# Designing a minibinder against an SmtB homolog

The target is a homolog of SmtB, a bacterial metal-sensing transcriptional repressor. The site lay mostly on helices, with an acidic patch on one side, small polar residues on the other, and several arginines between.

Target sequence: MTEVCKVYEEHLDKILEAQAKIPEEEAVLEAADFFDALGNPTRLKILLALMEAGELCTCDLSAITKLSVSAISHQLRILKDRKIVTYRKDGKNVFYRLDDEHIRGILRTALAHLSEVK

Starting binder: DEFEEEFERAVEEAERLGQIILRFRREAGSNEDLQEIVDELEDNLDVLEDTLEEFERAARRGNRRSMRRVLRDIAEVIADIQDIADDFERALQ

Folding the sequences together gives this model.
């Protein structure tokens, strides 16, 4: 038995418990895609604006980010398809918001962590 | 494979659109309305370039579901750029 094998036997219960709690590969890949969608600076600006304002239309977001309405619309479509934002219609206007409290919580926790490290 | 072939065609189209947009910038000259259309084209080209990078990351991960999703996003952005480019050409004439 190598030294690695000896350590493995001593921690087997911890290893098995951890393995049992890791989701199936498909779910892990889906989580990775979710975080990848958040890892875009333009999309982060959109999400942070929505977090502060509650709801914003495409024109509001265009003004905030200084990007064209069409470019913002593509970003919003990407976020909506991944269930990171949702919208409601009010006549011809479409107002976007964060999809639920979990998205808001992730953003707030990330910002809080980053302020602690500087 | 089928996704990688579609991606390569999209990269070629992005390069072609980039050259067209450079030409449009020159043709717009001092016309402010045409320059605004070129600005919109450049914003959407940036979206396209970001989305092409997302495909490369999905491909490195072997995530075929994500690759398919991102290819759909790529196709939609290309179509919008092409439509805006057609608007430019009509406005130039």
């Amino acid at each position: 038995m190598t030294e690695v094998c000896k350590v493995y036997e001593e921690h087997l219960d911890k290893i098995l418990e951890a393995q049992a709690k890791i989701p199936e590969e498909e779910a892990v890949l889906e989580a990775a895609d979710f975080f990848d969608a958040l890892g875009n600076p333009t999309r982060l600006k959109i999400l942070l604006a929505l977090m502060e304002a509650g709801e914003l239309c495409t024109c509001d977001l265009s003004a905030i980010t200084k990007l064209s309405v069409s470019a913002i619309s593509h970003q919003l479509r990407i976020l909506k398809d991944r269930k990171i934002v949702t919208y409601r219609k009010d006549g011809k206007n479409v107002f976007y918001r964060l999809d639920d409290e979990h998205i808001r919580g992730i953003l707030r926790t990330a910002l809080a962590h980053l302020s602690e490290v500087k | 494979d089928e996704f990688e072939e579609e991606f390569e065609r999209a990269v070629e189209e992005a390069e072609r659109l980039g050259q067209i947009i450079l030409r449009f910038r020159r043709e717009a000259g001092s016309n402010e309305d045409l320059q605004e259309i070129v600005d919109e084209l450049e914003d959407n080209l940036d979206v396209l370039e970001d989305t092409l990078e997302e495909f490369e990351r999905a491909a490195r991960r072997g995530n075929r579901r994500s690759m398919r999703r991102v290819l759909r996003d790529i196709a939609e952005v290309i179509a919008d750029i092409q439509d805006i480019a057609d608007d430019f050409e009509r406005a130039l004439q």

The 93-residue binder reached this site with helix 2, helix 3 and the loop joining them. All structures and outcomes here were computed, with binding inferred from models of the complex and never measured. Each trial mutated the best design so far and was compared with it.

## Helix 2 and the loop after it

Trial 1, E40Y/N44L, ranked far lower. Both original helix 2 residues had hydrogen-bonded to the target's Ser70, with Glu40 also touching its Ser68 and Asn44 its Ala71. The mutant could not be placed reliably on the target. Removing both polar partners of Ser70 may have been too costly.

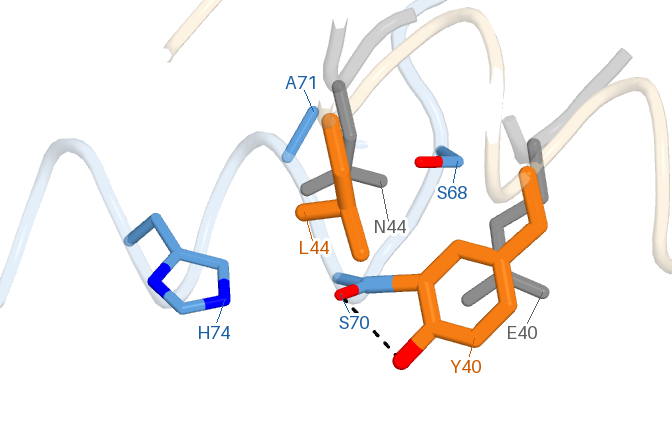
E40Y/N44L near the target's Ser68, Ser70, Ala71 and His74; close-ups show old side chains in gray, new ones in orange and target residues in blue. In every panel, a dashed line is a polar contact in that particular model; the text goes by what most predictions agree on, which may be fewer bonds.

Trial 2 paired N44Q on helix 2 with R69I on helix 3, and predicted binding was much weaker. Glutamine lengthened the amide facing the target's Ser70, while isoleucine removed a positive charge beside its Arg82. Easing that repulsion sounds helpful, but no trustworthy complex emerged to show which change hurt.

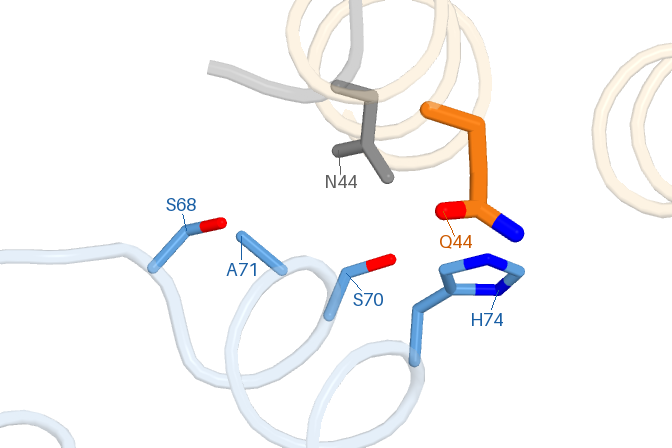
N44Q near the target's Ser68, Ser70, Ala71 and His74.

In trial 3, the loop mutation N63S was predicted to bind far more tightly and was kept. Serine preserved asparagine's hydrogen bond to the target's Asp33 but left its Leu29. The binder's Arg61 now rested against Asp33, and its Glu54 gained a salt bridge to the target's Arg82. The smaller side chain perhaps let its neighbors settle closer.

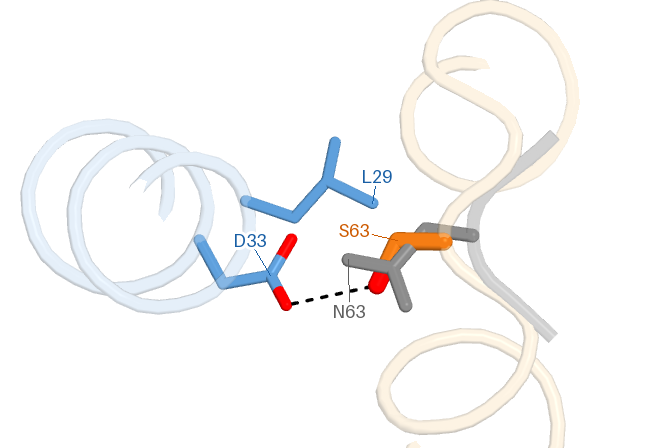
N63S with the target's Leu29 and Asp33.

## The end of helix 2 and the acidic patch

Trial 4 introduced R57Q/R61L and ranked far lower. The binder's Arg57 had formed a salt bridge with the target's Asp36, and Arg61 with both Asp33 and Asp36. The mutant's placement was uncertain, plausibly because neutral side chains could not offset those acids.

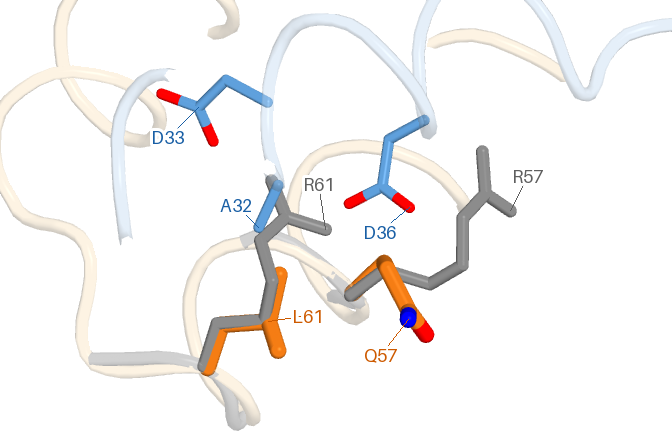
R57Q/R61L near the target's Ala32, Asp33 and Asp36.

With R61K/I84Y in trial 5, predicted binding was again much weaker. Lysine kept the charge but lacked arginine's broad, forked tip, which suits bridging two carboxylates. On helix 3, tyrosine added bulk where Ile84 had only grazed the target's Ser70. With no dependable model, either could have been responsible.

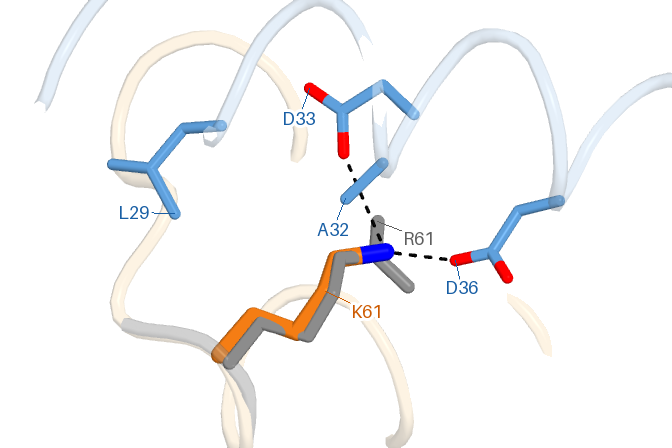
R61K near the target's Leu29, Ala32, Asp33 and Asp36.

Trial 6, R57G/R61F, also ranked far lower and gave no convincing complex. Neither replacement could form the arginines' salt bridges to the target's aspartates, and glycine may have destabilized helix 2 as well.

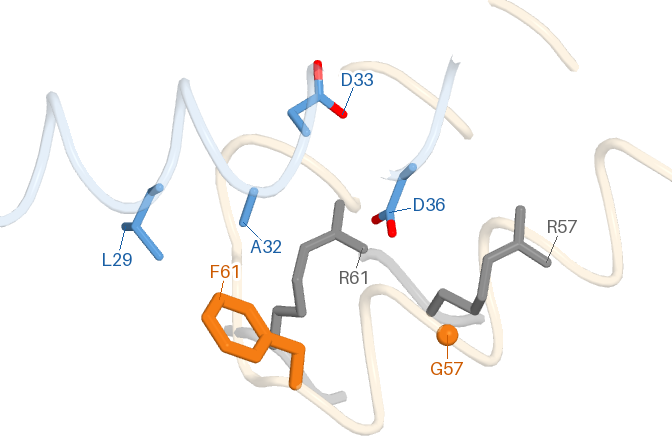
R57G/R61F near the target's Leu29, Ala32, Asp33 and Asp36.

## The middle of helix 2

Trial 7 combined N44L/D50E, which was predicted to bind much more tightly and became the best design so far. Asp50 had scarcely reached the target's Asn40, whereas glutamate, one carbon longer, hydrogen-bonded to its Asn40 and Gln75. Leu44 lay against the target's Ser70 without the former hydrogen bond, and the binder's Asp80 lost some contact with the target's His74. The added reach is an appealing explanation, though neither mutation was tested alone. Leucine at 44 was evidently acceptable here, despite trial 1.

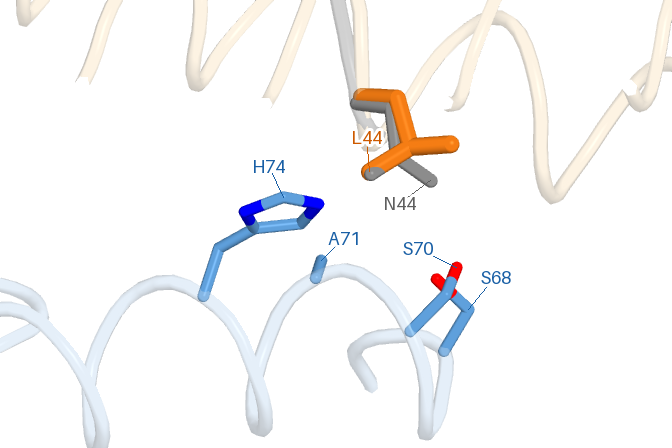
N44L near the target's Ser68, Ser70, Ala71 and His74.

Trial 8, E50Q/R61H, ranked far lower. Gln50 kept the hydrogen bonds to the target's Asn40 and Gln75. His61, however, lost the salt bridges to its Asp33 and Asp36 and just brushed Leu29. The binder's Ser63 also let go of Asp33, although Arg69 gained a bridge to it. This points toward position 61, without clearing the loss of charge at 50.

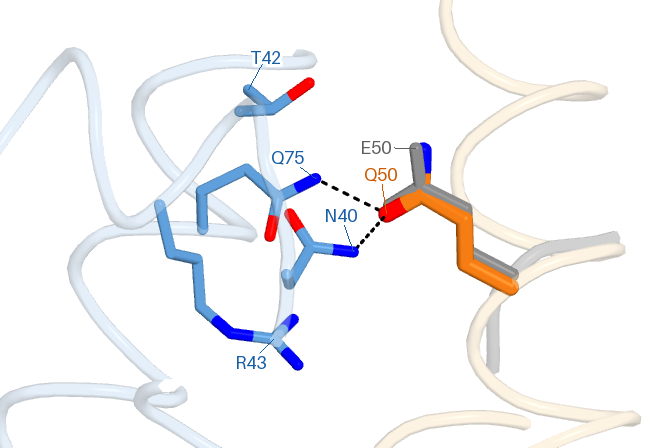
E50Q with the target's Asn40, Thr42, Arg43 and Gln75.

## Around the target's Ile78 and Arg82

Trial 9, D73H on helix 3, left the ranking about the same and was not kept. Histidine stayed against the target's Ile78 and replaced a like-charge approach to its Asp81 with a hydrogen bond. The binder's Arg72 gained a salt bridge to Asp81, but positions 73 and 54 lost theirs to the target's Arg82. Gains and losses apparently canceled.

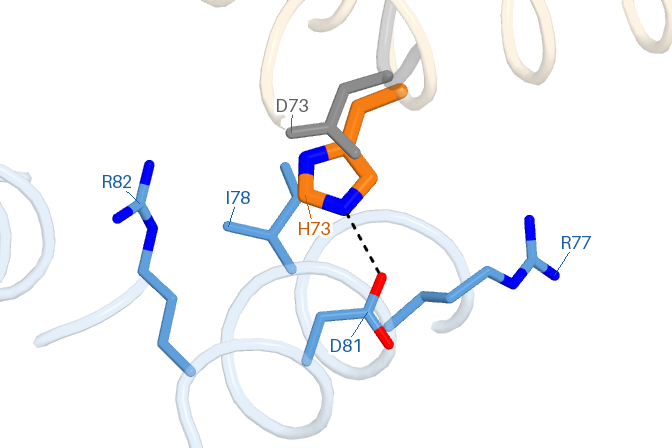
D73H with the target's Arg77, Ile78, Asp81 and Arg82.

In trial 10, E54I/V77Y was predicted to bind much more weakly. On helix 2, Glu54 had bridged the target's Arg43 and Arg82, despite lying near its Asp36. On helix 3, Val77 had touched the target's His74. Lost charge pairing or crowding by tyrosine could explain the result, but the model was too uncertain to tell.

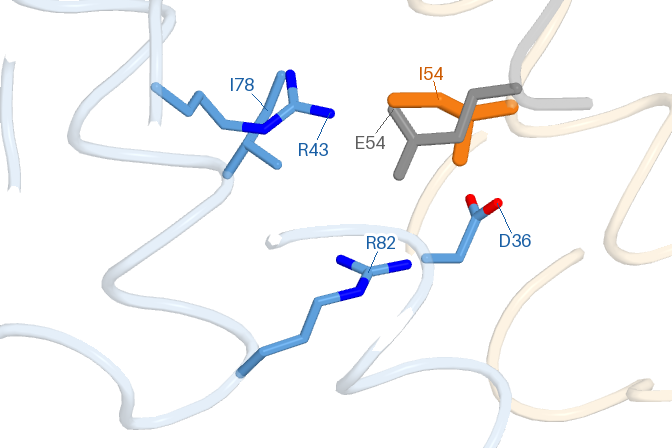
E54I near the target's Asp36, Arg43, Ile78 and Arg82.

Trial 11 placed S66Y on helix 3, with essentially no change in predicted binding, and was set aside. Serine had only skimmed the target's Asp33, while tyrosine lay against Asp33 and Arg82 and hydrogen-bonded to the latter. The contacts do not explain why this brought no gain.

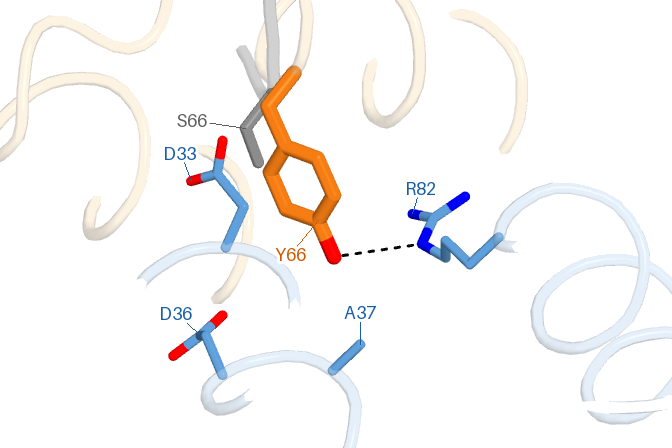
S66Y with the target's Asp33, Asp36, Ala37 and Arg82.

Trial 12, T51L/R65K, ranked higher, and both mutations were carried forward. On helix 2, leucine made a hydrophobic contact with the target's Ile78, which threonine had hardly reached. On helix 3, lysine preserved the salt bridge to the target's Glu30. The binder's Asp80 also regained its fuller contact with the target's His74. Better nonpolar packing seems the likelier cause, though it was not isolated.

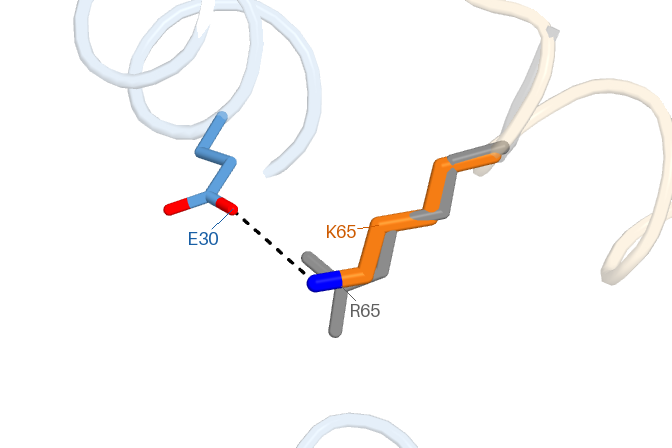
R65K with the target's Glu30.

## The target helix running from Ser70 to Arg82

For trial 13, L44M/V70F, predicted binding was weaker. Met44 kept leucine's contacts with the target's Ser70 and Ala71 and added His74. On helix 3, Phe70 pressed against the target's Arg82, which valine had only grazed. Meanwhile the binder's Glu54 and Asp73 lost salt bridges to the target's Arg82 and Arg77, respectively. The extra bulk may have disturbed these pairings.

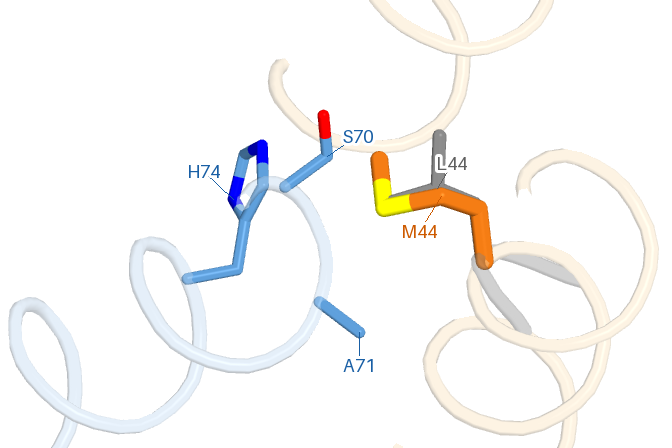
L44M with the target's Ser70, Ala71 and His74.

Trial 14 made E50Y/V77Y and ranked far lower, with no reliable binding arrangement. Aromatic rings replaced the glutamate bonded to the target's Asn40 and Gln75 and the valine beside its His74. Both trials containing V77Y fared badly, suggesting limited room there, but each also removed a well-connected glutamate.

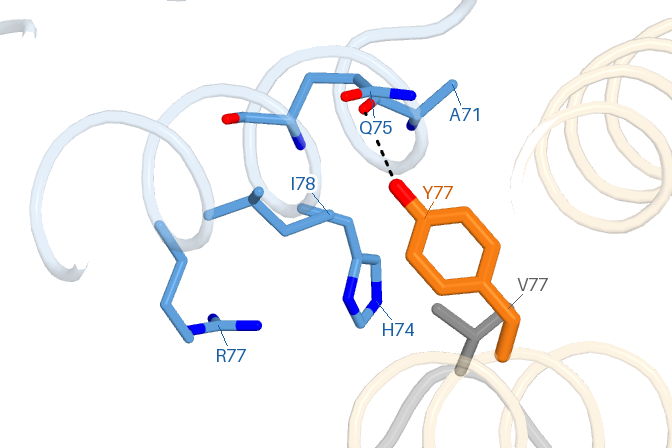
V77Y near the target's Ala71, His74, Gln75, Arg77 and Ile78.

Trial 15, L51W/S63V, was predicted to bind far more weakly. Trp51 reached the target's His74 as well as Ile78, and the binder's Glu50 gained a salt bridge to the target's Arg43. Val63 traded the hydrogen bond to the target's Asp33 for contact with its Leu29. The binder's Glu40 and Arg57 also lost some contact. The missing loop bond, or tryptophan shifting helix 2, may have outweighed the gains.

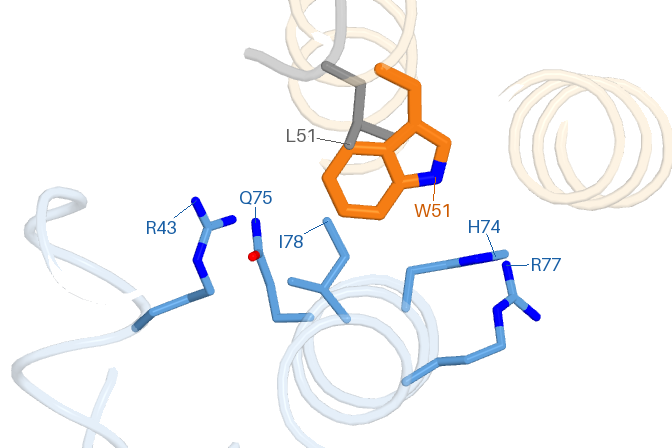
L51W with the target's Arg43, His74, Gln75, Arg77 and Ile78.

Trial 16 tested E40Y alone, and it ranked lower. Tyrosine still touched the target's Ser68 and Ser70 but lost glutamate's hydrogen bond to Ser70. That bond therefore seems useful, and its loss may have contributed in trial 1.

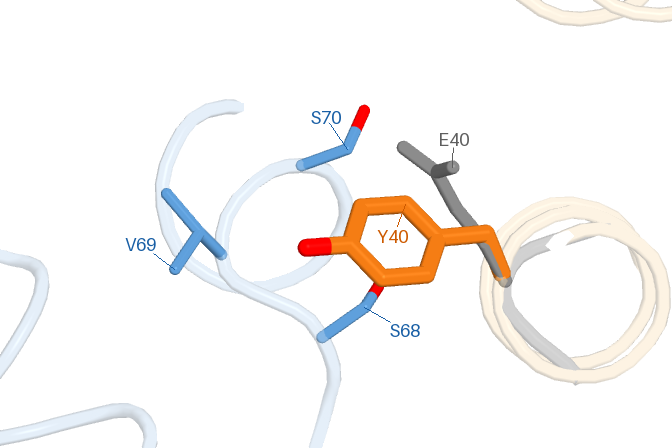
E40Y with the target's Ser68, Val69 and Ser70.

## The whole interface

The best design overall came from trial 12 and carried N44L/D50E/T51L/N63S/R65K. It ranked far above the start, with a confidently predicted interface.

Final binder: DEFEEEFERAVEEAERLGQIILRFRREAGSNEDLQEIVDELEDLLDVLEELLEEFERAARRGSRKSMRRVLRDIAEVIADIQDIADDFERALQ

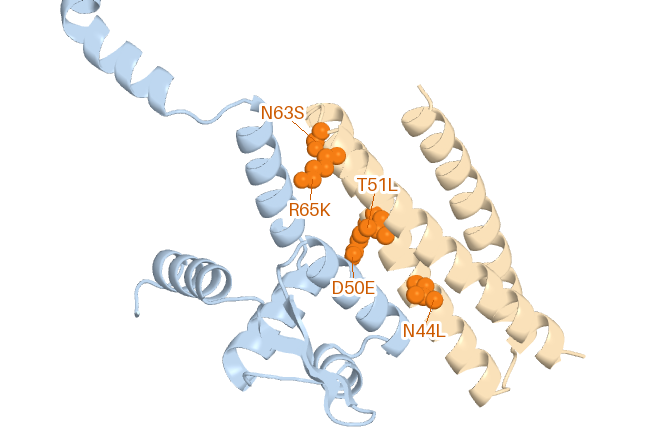
The final complex, with the target in pale blue, the binder in pale orange and side chains differing from the start as orange spheres.

The predictions favored matching this target's charges. At its acidic patch, that meant binder arginines at 57 and 61 facing Asp36 and Asp33, a small hydrogen-bonding serine at 63, and a positive residue at 65 facing Glu30. Every replacement of Arg61 ranked far lower, though always alongside another mutation. Opposite the target's Arg43, Arg77 and Arg82, the best design placed acids at 54, 73 and 76, with histidine tolerated at 73.

Polar target residues were best met by side chains able to reach and hydrogen-bond to them: the binder's Glu40 to Ser70, Asp43 to Ser68, Glu50 to Asn40 and Gln75, and Asp80 to His74. Moderate aliphatic residues supplied the packing, with the binder's Leu44 and Val47 at the target's Ala71, Leu51 at its Ile78 and Val77 at its His74.

The predictions argued against trading salt bridges or hydrogen bonds for bulk. No design with an added aromatic residue ranked higher, even when the ring made new contacts.